User: A lysine juts from a helix, with arginines close by, on the transcriptional regulatory protein OmpR from Terasakiella. That protein is the target, and the binder is a nanobody.

Target sequence: MPNDKKNKILILEDEEVARYLNENILASEGYETTATYNVENTKELLKDHVFDLLVLDLKLPDGCGLELISWVKDLHPNLPIIIVSVLHKPDDRAKGLNIGADDYLIKPFHPYELIHRVNNLLRHSQTRNTYMIDGHQIGQLVLNTGHRKLITAEGEEISLTRGEAILMERLSRSIGQDVSREILQEIVARNKDGHPRTVDVLVSRLRAKLKENDLNMIRISSVPEIGYRLDLH

Starting nanobody: EVQLQASGGGLVQPGGSLRLSCAASGIDLSDVDTSWYRQAPGKQREVVATIMDSGSIYYQDSVEGRFTISRDMAKNTVYLQMNSLKPEDTAVYFCNADNVNGTNPDYWGQGTQVTVSS

Structure prediction before any mutation:
């Protein structure tokens, strides 16, 4: 099923045949899959890449799957996790769900059962997908650059001018890091629609727009002699 | 405790003038961005003018040329001189002080009513 963006699924399974099978099941549904086989490699992938769902086997060669779930939820609290395991006792299932897994699937299972559970978990997060096209997440806000909108967690839309959207997008790529005035001015100056405004004026307008809409969870800070920084509260 | 006291509002005829003042205590206005906002009944609060800590000034398009924002550092007070007032300028006006170099929250004064009516 082709589209411009595919949901990305990380599959943690140490057994090679099961890993290949699970990867192929989900790829046949049009998902982009990445397979991994141990705790250490999984942690590296999750630090460096963005995924939409984690499929996790509890039985792992270098650690405990339950401890990994806690670690993942600390790093990515909104990442859906489905456990796939031969462990079927009620206590084992309760432990996984209590630590933060979103679903539990007992081996052996029919391929359609895995597909159905993955579809359901991804559909639950779907409210944000409409706003994520061409967008960047900024804390609990979404910047949709193509439509020049900031979207709140509640779904409220705040319109930005073209220059404001460009500036916010660039700052959002480097949250918590200083961005020089010269870099910001160059990006804004590439806008050939009309007379370009200075970065300082655009920052002032963005700050005012945030205050007009009571968006206190983000802040554009001045960095003397350097430029600006986007900070989250 | 930071406090912003806005004053100078009132009733004025179209074409008249008013000067709003916002006196600050507990914060040094030379270190912050200072703005005037207004809110008409049933409308969203909107920025009118800002003087940045750098000294740069921004005005909303509808007031540029008619309003002037300024600071008096000796009195720790920001002013909004409003000339050629129009009925659409009728609103409650609020001052805001924002230490943009830090993570501290910004501060708001209480409003002062400006009414432009014949």
């Amino acid at each position: 099923m082709p589209n411009d963006k595919k949901n990305k699924i990380l599959i943690l399974e140490d057994e090679e045949v099961a890993r290949y099978l699970n990867e192929n099941i989900l790829a046949s549904e049009g998902y982009e899959t990445t397979a991994t086989y141990n705790v250490e490699n999984t942690k590296e992938l999750l630090k460096d890449h963005v995924f939409d769902l984690l499929v996790l086997d509890l039985k792992l060669p270098d650690g405990c799957g339950l401890e990994l779930i806690s670690w993942v939820k600390d790093l990515h609290p909104n990442l859906p996790i489905i456990i796939v395991s031969v462990l079927h006792k009620p206590d084992d299932r309760a432990k996984g769900l209590n630590i933060g897994a979103d679903d539990y699937l007992i081996k052996p299972f029919h391929p359609y059962e895995l597909i159905h559970r993955v579809n359901n978990l991804l559909r639950h997060s779907q409210t944000r997908n409409t706003y994520m096209i061409d967008g960047h997440q900024i804390g609990q806000l979404v910047l949709n650059t193509g439509h020049r909108k900031l979207i709140t967690a509640e779904g409220e839309e705040i319109s930005l001018t073209r220059g404001e959207a460009i500036l916010m997008e660039r700052l959002s790529r480097s949250i918590g890091q200083d961005v020089s005035r010269e870099i910001l001015q160059e990006i804004v100056a590439r806008n050939k629609d009309g007379h370009p405004r200075t970065v300082d004026v655009l920052v002032s307008r963005l700050r005012a727009k945030l205050k007009e809409n009571d968006l206190n969870m983000i802040r554009i800070s001045s960095v003397p002699e350097i430029g600006y920084r986007l900070d989250l509260h | 405790e930071v406090q912003l006291q806005a004053s100078g509002g009132g009733l004025v005829q179209p074409g008249g003038s008013l000067r709003l003042s916002c006196a600050a205590s507990g914060i040094d206005l030379s270190d912050v961005d200072t703005s005037w906002y207004r809110q008409a009944p049933g409308k969203q609060r909107e920025v009118v003018a800002t003087i940045m800590d750098s000294g740069s000034i921004y005005y909303q398009d509808s007031v540029e040329g008619r309003f002037t924002i300024s600071r008096d550092m000796a009195k720790n007070t920001v002013y909004l001189q409003m000339n050629s007032l129009k009925p659409e300028d009728t609103a409650v006006y609020f001052c805001n002080a924002d230490n943009v170099n830090g993570t501290n929250p910004d501060y708001w004064g209480q409003g002062t009513q400006v009414t432009v009516s014949s």

What kind of evidence is there?

Reply: Every structure and outcome here comes from prediction, and no binding has been measured. Residues are numbered sequentially along each chain, without an antibody numbering scheme. Each mutant is compared with the reference, the best design so far.

User: The starting nanobody has no reliable pose, so its V100, in CDR3, has no known partner. Which is predicted to bind more tightly, V100T or the reference?

Reply: The reference. The mutant cannot be placed reliably either, so contacts offer no explanation.

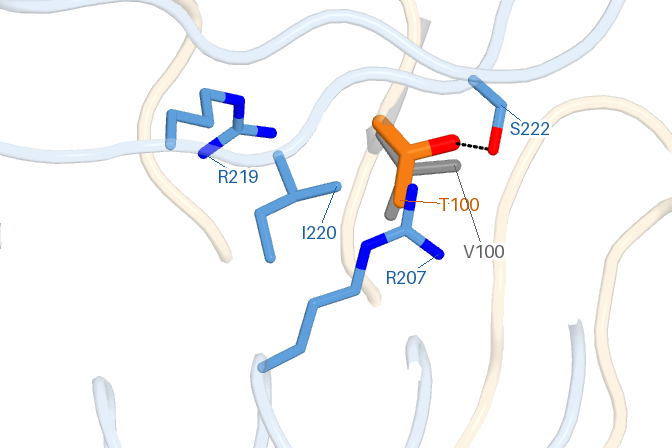
V100T near target R207, R219, I220 and S222, with the old side chain gray, the new one orange and target residues blue. The close-ups each come from a single predicted structure, whose polar contacts are dashed; a bond that most other predictions lack is treated as absent in the text.

User: Binder N101, next along, also lacks a known partner. Is predicted binding lower or higher after N101R?

Reply: Higher, and this becomes the reference. A pose emerges with R101 against target P224. Arginine's long nonpolar stem may suit the proline ring.

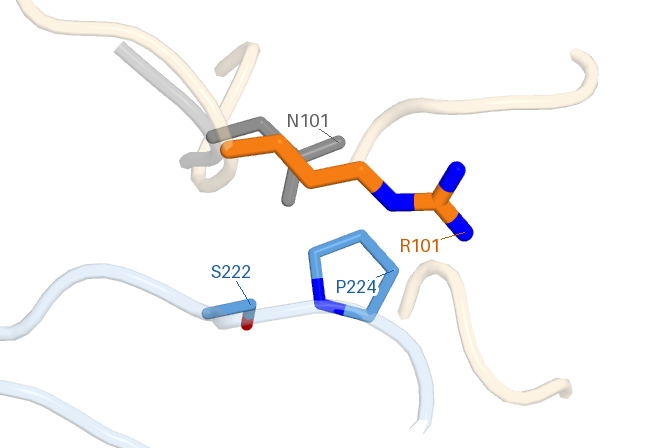
N101R beside target S222 and P224.

User: D106 in CDR3 forms a salt bridge with target K211. Is D106S expected to increase affinity?

Reply: Yes, an increase is expected, and D106S is kept. Serine only grazes target K211 and R219, while framework Y37 gains contact with target E212. Giving up that bridge may let the nanobody settle better, though the contacts do not fully explain the gain.

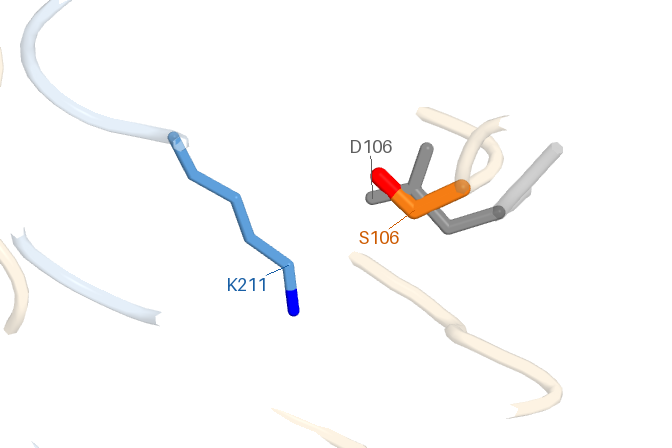
D106S beside target K211.

User: The backbone of G102 in CDR3 hydrogen-bonds to target R219. Would swapping in G102D be a predicted upgrade?

Reply: No, a downgrade. The bond survives, and binder T103 adds a backbone bond to target H233. The cost may lie in the loop itself, since glycine allows bends that aspartate resists.

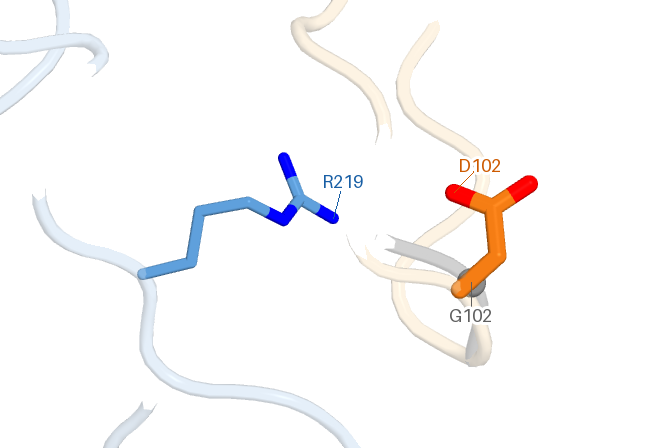
G102D near target R219, with the old binder laid onto the new pose.

User: S56 in CDR2 has no lasting contact with the target. Between S56Y and the reference, which has the tighter predicted binding?

Reply: Neither; they look equivalent, so serine stays. The tyrosine reaches target V201, but that nonpolar contact alone apparently adds little.

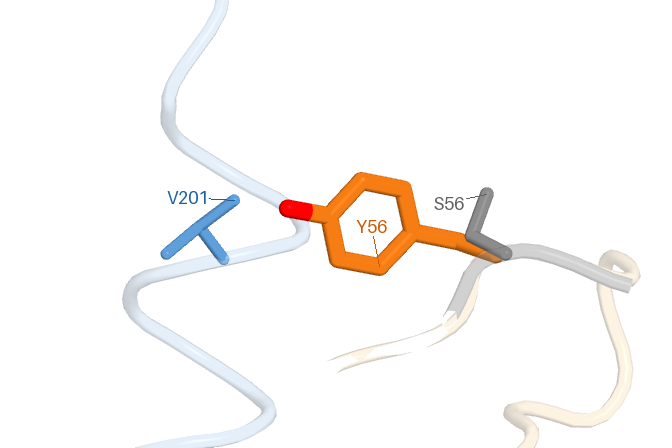
S56Y beside target V201.

User: N99 in CDR3 bonds to target R219 through its backbone. Does N99L lower or raise predicted binding?

Reply: It lowers it greatly, and the pose becomes uncertain. Leucine could make the same backbone bond, so the contact does not explain this. Asparagine may help shape the loop.

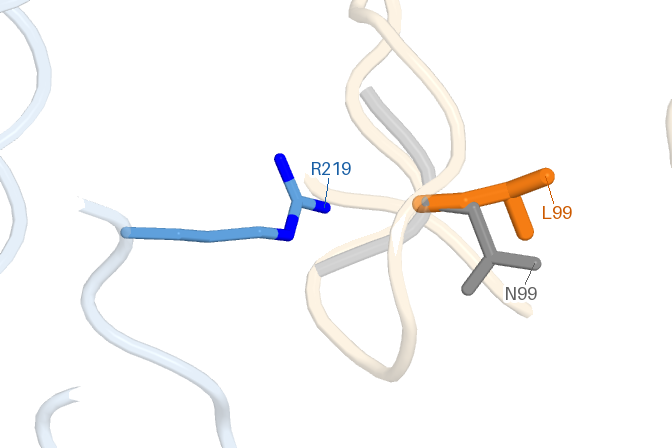
N99L near target R219.

User: N96 in CDR3 lies against target K211 and hydrogen-bonds to it. Should we expect N96D to increase affinity?

Reply: No; a large decrease is expected, with no dependable pose left. An acid beside lysine sounds attractive, but binder D98 is nearby, and another negative charge may crowd it. Aspartate also lacks the amide's hydrogen-bond donor.

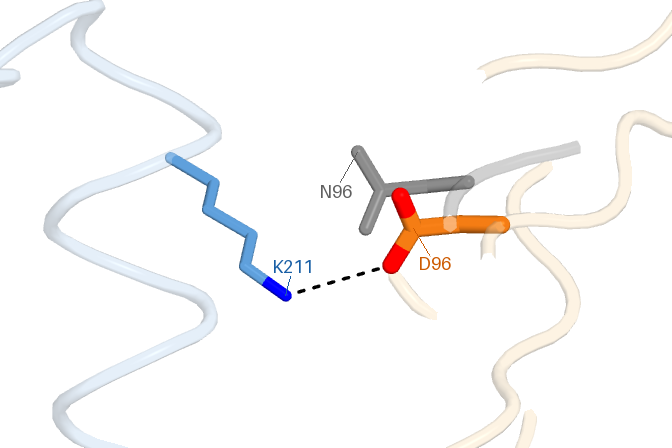
N96D near target K211.

User: D33 in CDR1 makes a salt bridge with target R207. Suppose it becomes glutamate: is D33E an upgrade in the predictions?

Reply: Yes, an upgrade, and the new reference. E33 bridges to both R207 and K211, and binder M52 gains contact with target V201. The extra methylene probably gives the charge better reach.

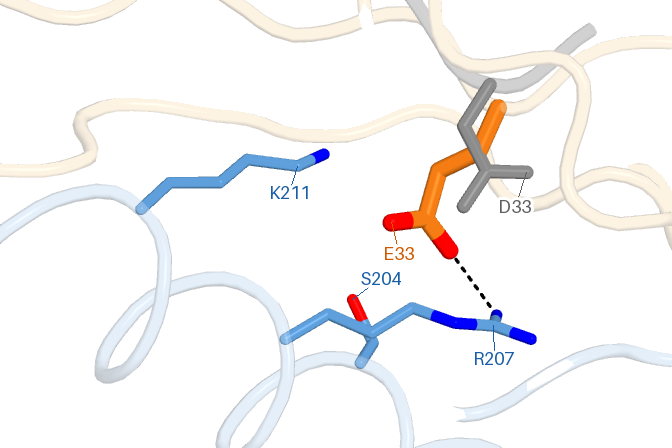
D33E among target S204, R207 and K211.

User: Now E33L replaces the binder glutamate that bridges target R207 and K211. Which is modelled as the tighter binder, mutant or reference?

Reply: The reference, by far. The pose shifts, putting leucine against target D200, V201 and S204. Binder Y37 leaves target K211 and E212, and binder V47 moves from target A208 to R205. Other contacts form, but they evidently cannot replace the salt bridges.

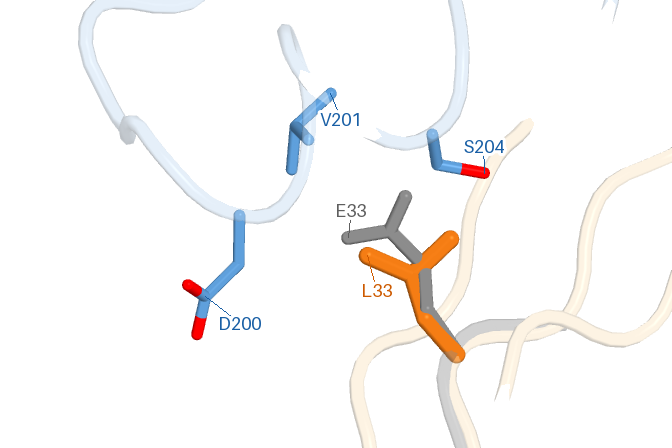
E33L near target D200, V201 and S204, with the old binder laid onto the new pose.

User: E33F trades those same salt bridges for an aromatic ring. Is predicted binding lower or higher?

Reply: Much lower, and the nanobody has no settled placement. With leucine, this suggests that nonpolar bulk is a poor substitute for an acid facing these positive charges.

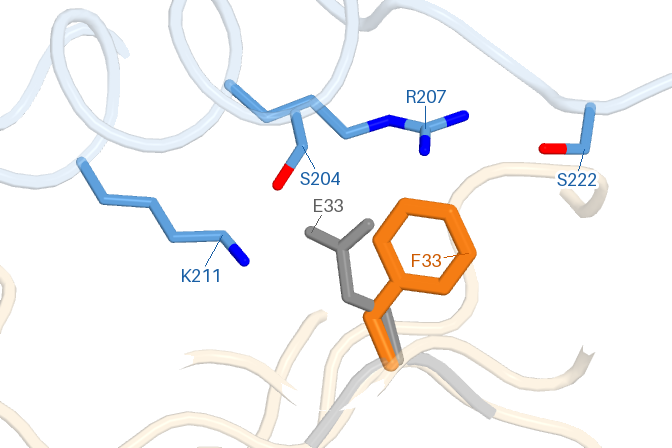
E33F laid onto the earlier design's pose, near target S204, R207, K211 and S222.

User: D98 in CDR3 rests against target K211 and forms salt bridges with it and R219. Is an affinity increase expected from D98S?

Reply: No; a steep decrease is expected, and the pose is no longer trustworthy. Serine is short and neutral, so it probably cannot tie the helix's K211 to the strand's R219. The substitution that helps at binder position 106 is costly here.

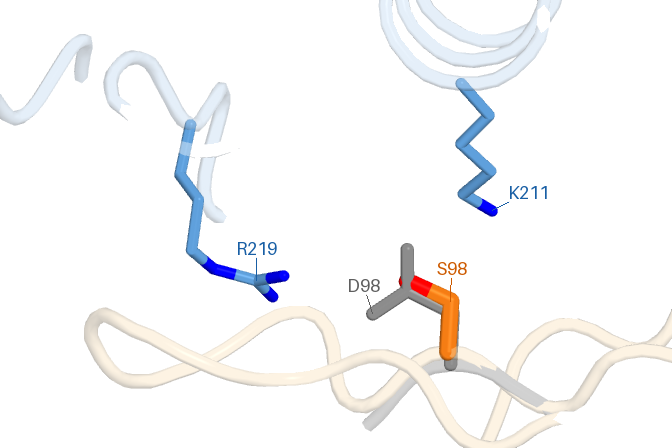
D98S laid onto the earlier design's pose, near target K211 and R219.

User: Binder V100 now sits against target R207 and S222, pairing backbone to backbone with S222. Would V100Q count as a predicted upgrade?

Reply: No, a downgrade. Glutamine keeps the R207 contact and backbone pairing and bonds to target R219, while binder D53 gains a salt bridge to R207. But the snug fit against S222 goes, as does binder M52's contact with target V201. A compact, branched side chain may fit this strand edge better.

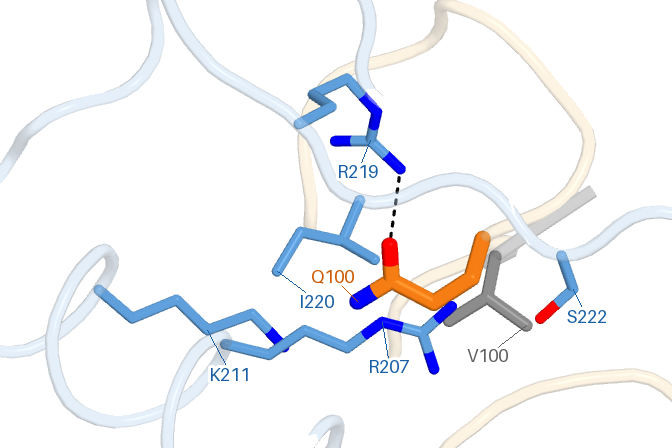
V100Q among target R207, K211, R219, I220 and S222.

User: Take V100T again, now that the valine has those contacts with target R207 and S222. Does the prediction favor the mutant or the reference?

Reply: Neither; they look alike, and valine stays. Threonine keeps the R207 contact and backbone pairing, and swaps packing against S222 for a hydrogen bond. Binder E33 gains a bond to target S204, while binder M52 loses target D200. Valine's shape seems largely preserved, although the loss in the starting design shows that background matters.

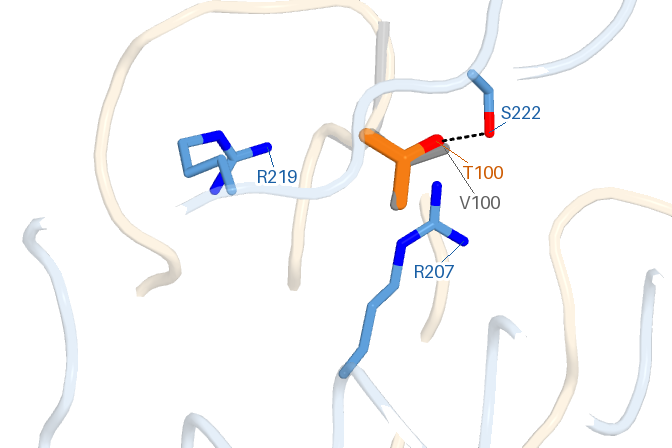
V100T beside target R207, R219 and S222.

User: Binder S56 still has no stable partner. With E33 in place, is predicted binding lower or higher after S56Y?

Reply: Higher, so it joins the reference. Tyrosine again meets target V201, but now binder E33 bonds to target S204, and binder Y58 bonds to that serine's side chain and backbone. Only D33E separates this mutant from the earlier S56Y, so the two mutations appear to cooperate in seating the nanobody on the helix.

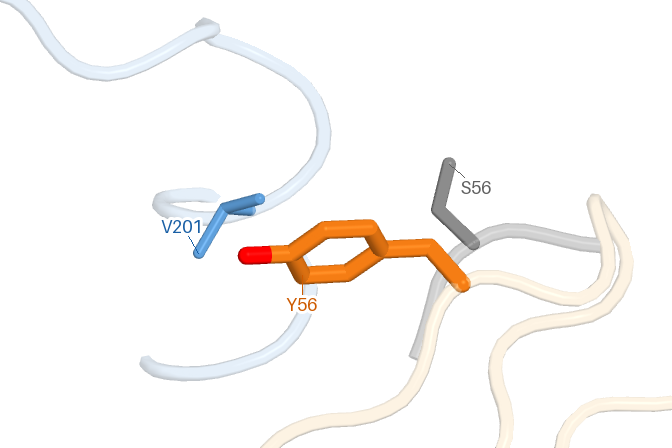
S56Y beside target V201, in the design carrying E33.

User: N104 in CDR3 makes a backbone hydrogen bond to target R219. Is N104E expected to raise affinity?

Reply: No; no real change is expected, and asparagine stays. The backbone bond persists and the acid finds no salt bridge, probably because it points away from the target.

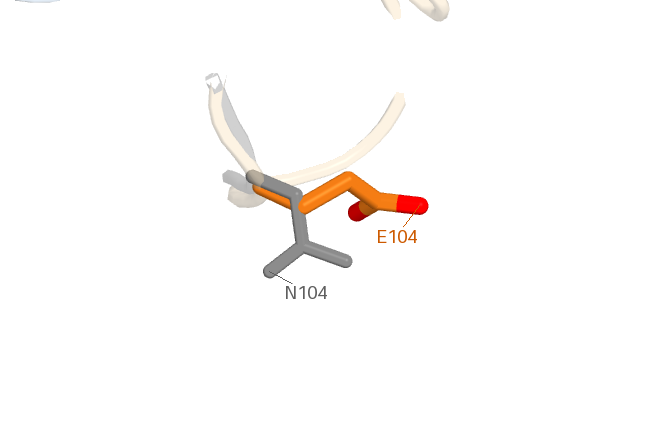
N104E, with no target residue close enough to be drawn.

User: M52 in CDR2 lies across target D200, V201 and S204. If someone swaps in M52S, is that a predicted upgrade?

Reply: No, a downgrade. Serine makes no lasting contact, binder Y56 leaves V201, and binder E33 and Y58 each lose a bond to S204. New contacts, including binder Y58 with V201 and binder D53 with target S222, do not compensate. Methionine's flexible bulk probably fills the space along this helix and supports its neighbors.

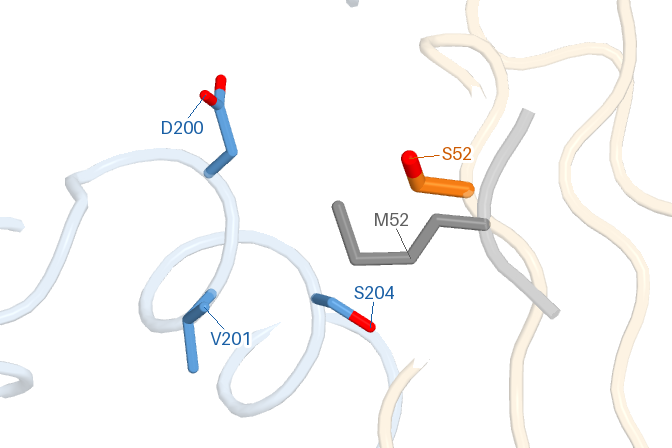
M52S near target D200, V201 and S204.

User: T103 in CDR3 only brushes target R219 and H233. Which should bind more tightly in the model, T103P or the reference?

Reply: Neither; they look equivalent, so threonine stays. Proline brushes the same residues, and binder G102 loses a backbone bond to target S221 at no evident cost. This position seems peripheral.

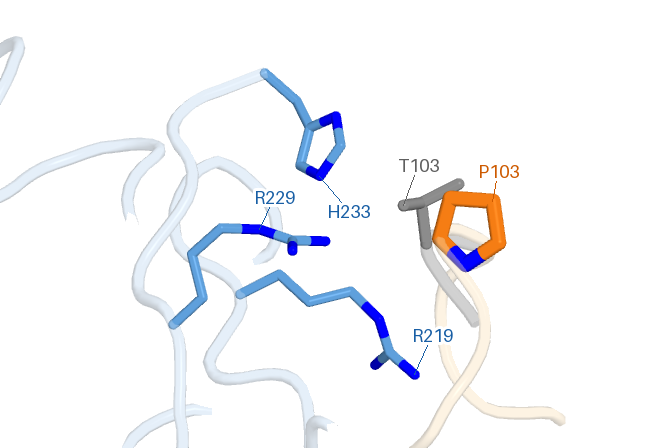
T103P near target R219, R229 and H233.

User: Which design comes out best overall?

Reply: The one carrying D33E, S56Y, N101R and D106S. It is predicted to bind far better than the start, with a confidently placed interface.

Final nanobody: EVQLQASGGGLVQPGGSLRLSCAASGIDLSDVETSWYRQAPGKQREVVATIMDSGYIYYQDSVEGRFTISRDMAKNTVYLQMNSLKPEDTAVYFCNADNVRGTNPSYWGQGTQVTVSS

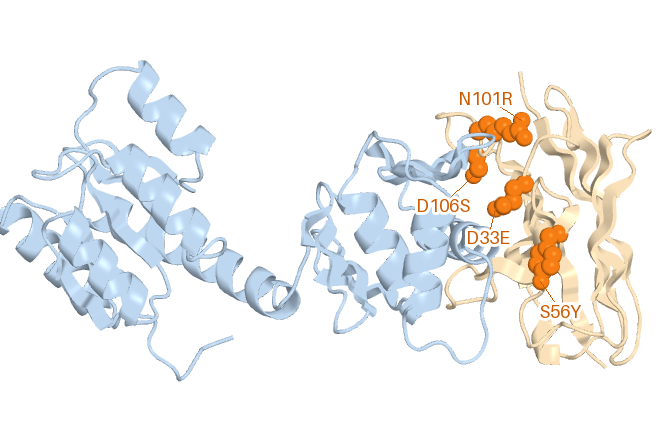
The whole final complex, with the target pale blue, the binder pale orange and the side chains that differ from the start as orange spheres.

User: So what does this target want from a binder?

Reply: The predictions favor well-placed acids facing target R207, K211 and R219. Binder D98 bridges K211 and R219, with neutral N96 alongside. Binder E33 bridges R207 and, in the final design, bonds to S204 instead of reaching K211. Negative charge is not a general remedy: it is disfavored at binder positions 96 and 102, adds nothing at 104, and loses to serine at 106.

Along the target's strand, the predictions favor a CDR3 that bonds through its backbone to R219, S221 and S222, with asparagine at 99, compact valine at 100, arginine at 101 against target P224, and glycine at 102. On the helix they favor bulky M52 and, given E33, Y56 over target V201. Framework Y37, V47 and W108 cover the area around target A208, K211 and E212, though no mutant tests them.

They argue against nonpolar replacements at binder positions 33 and 99, serine at 52 or 98, and a long glutamine at 100.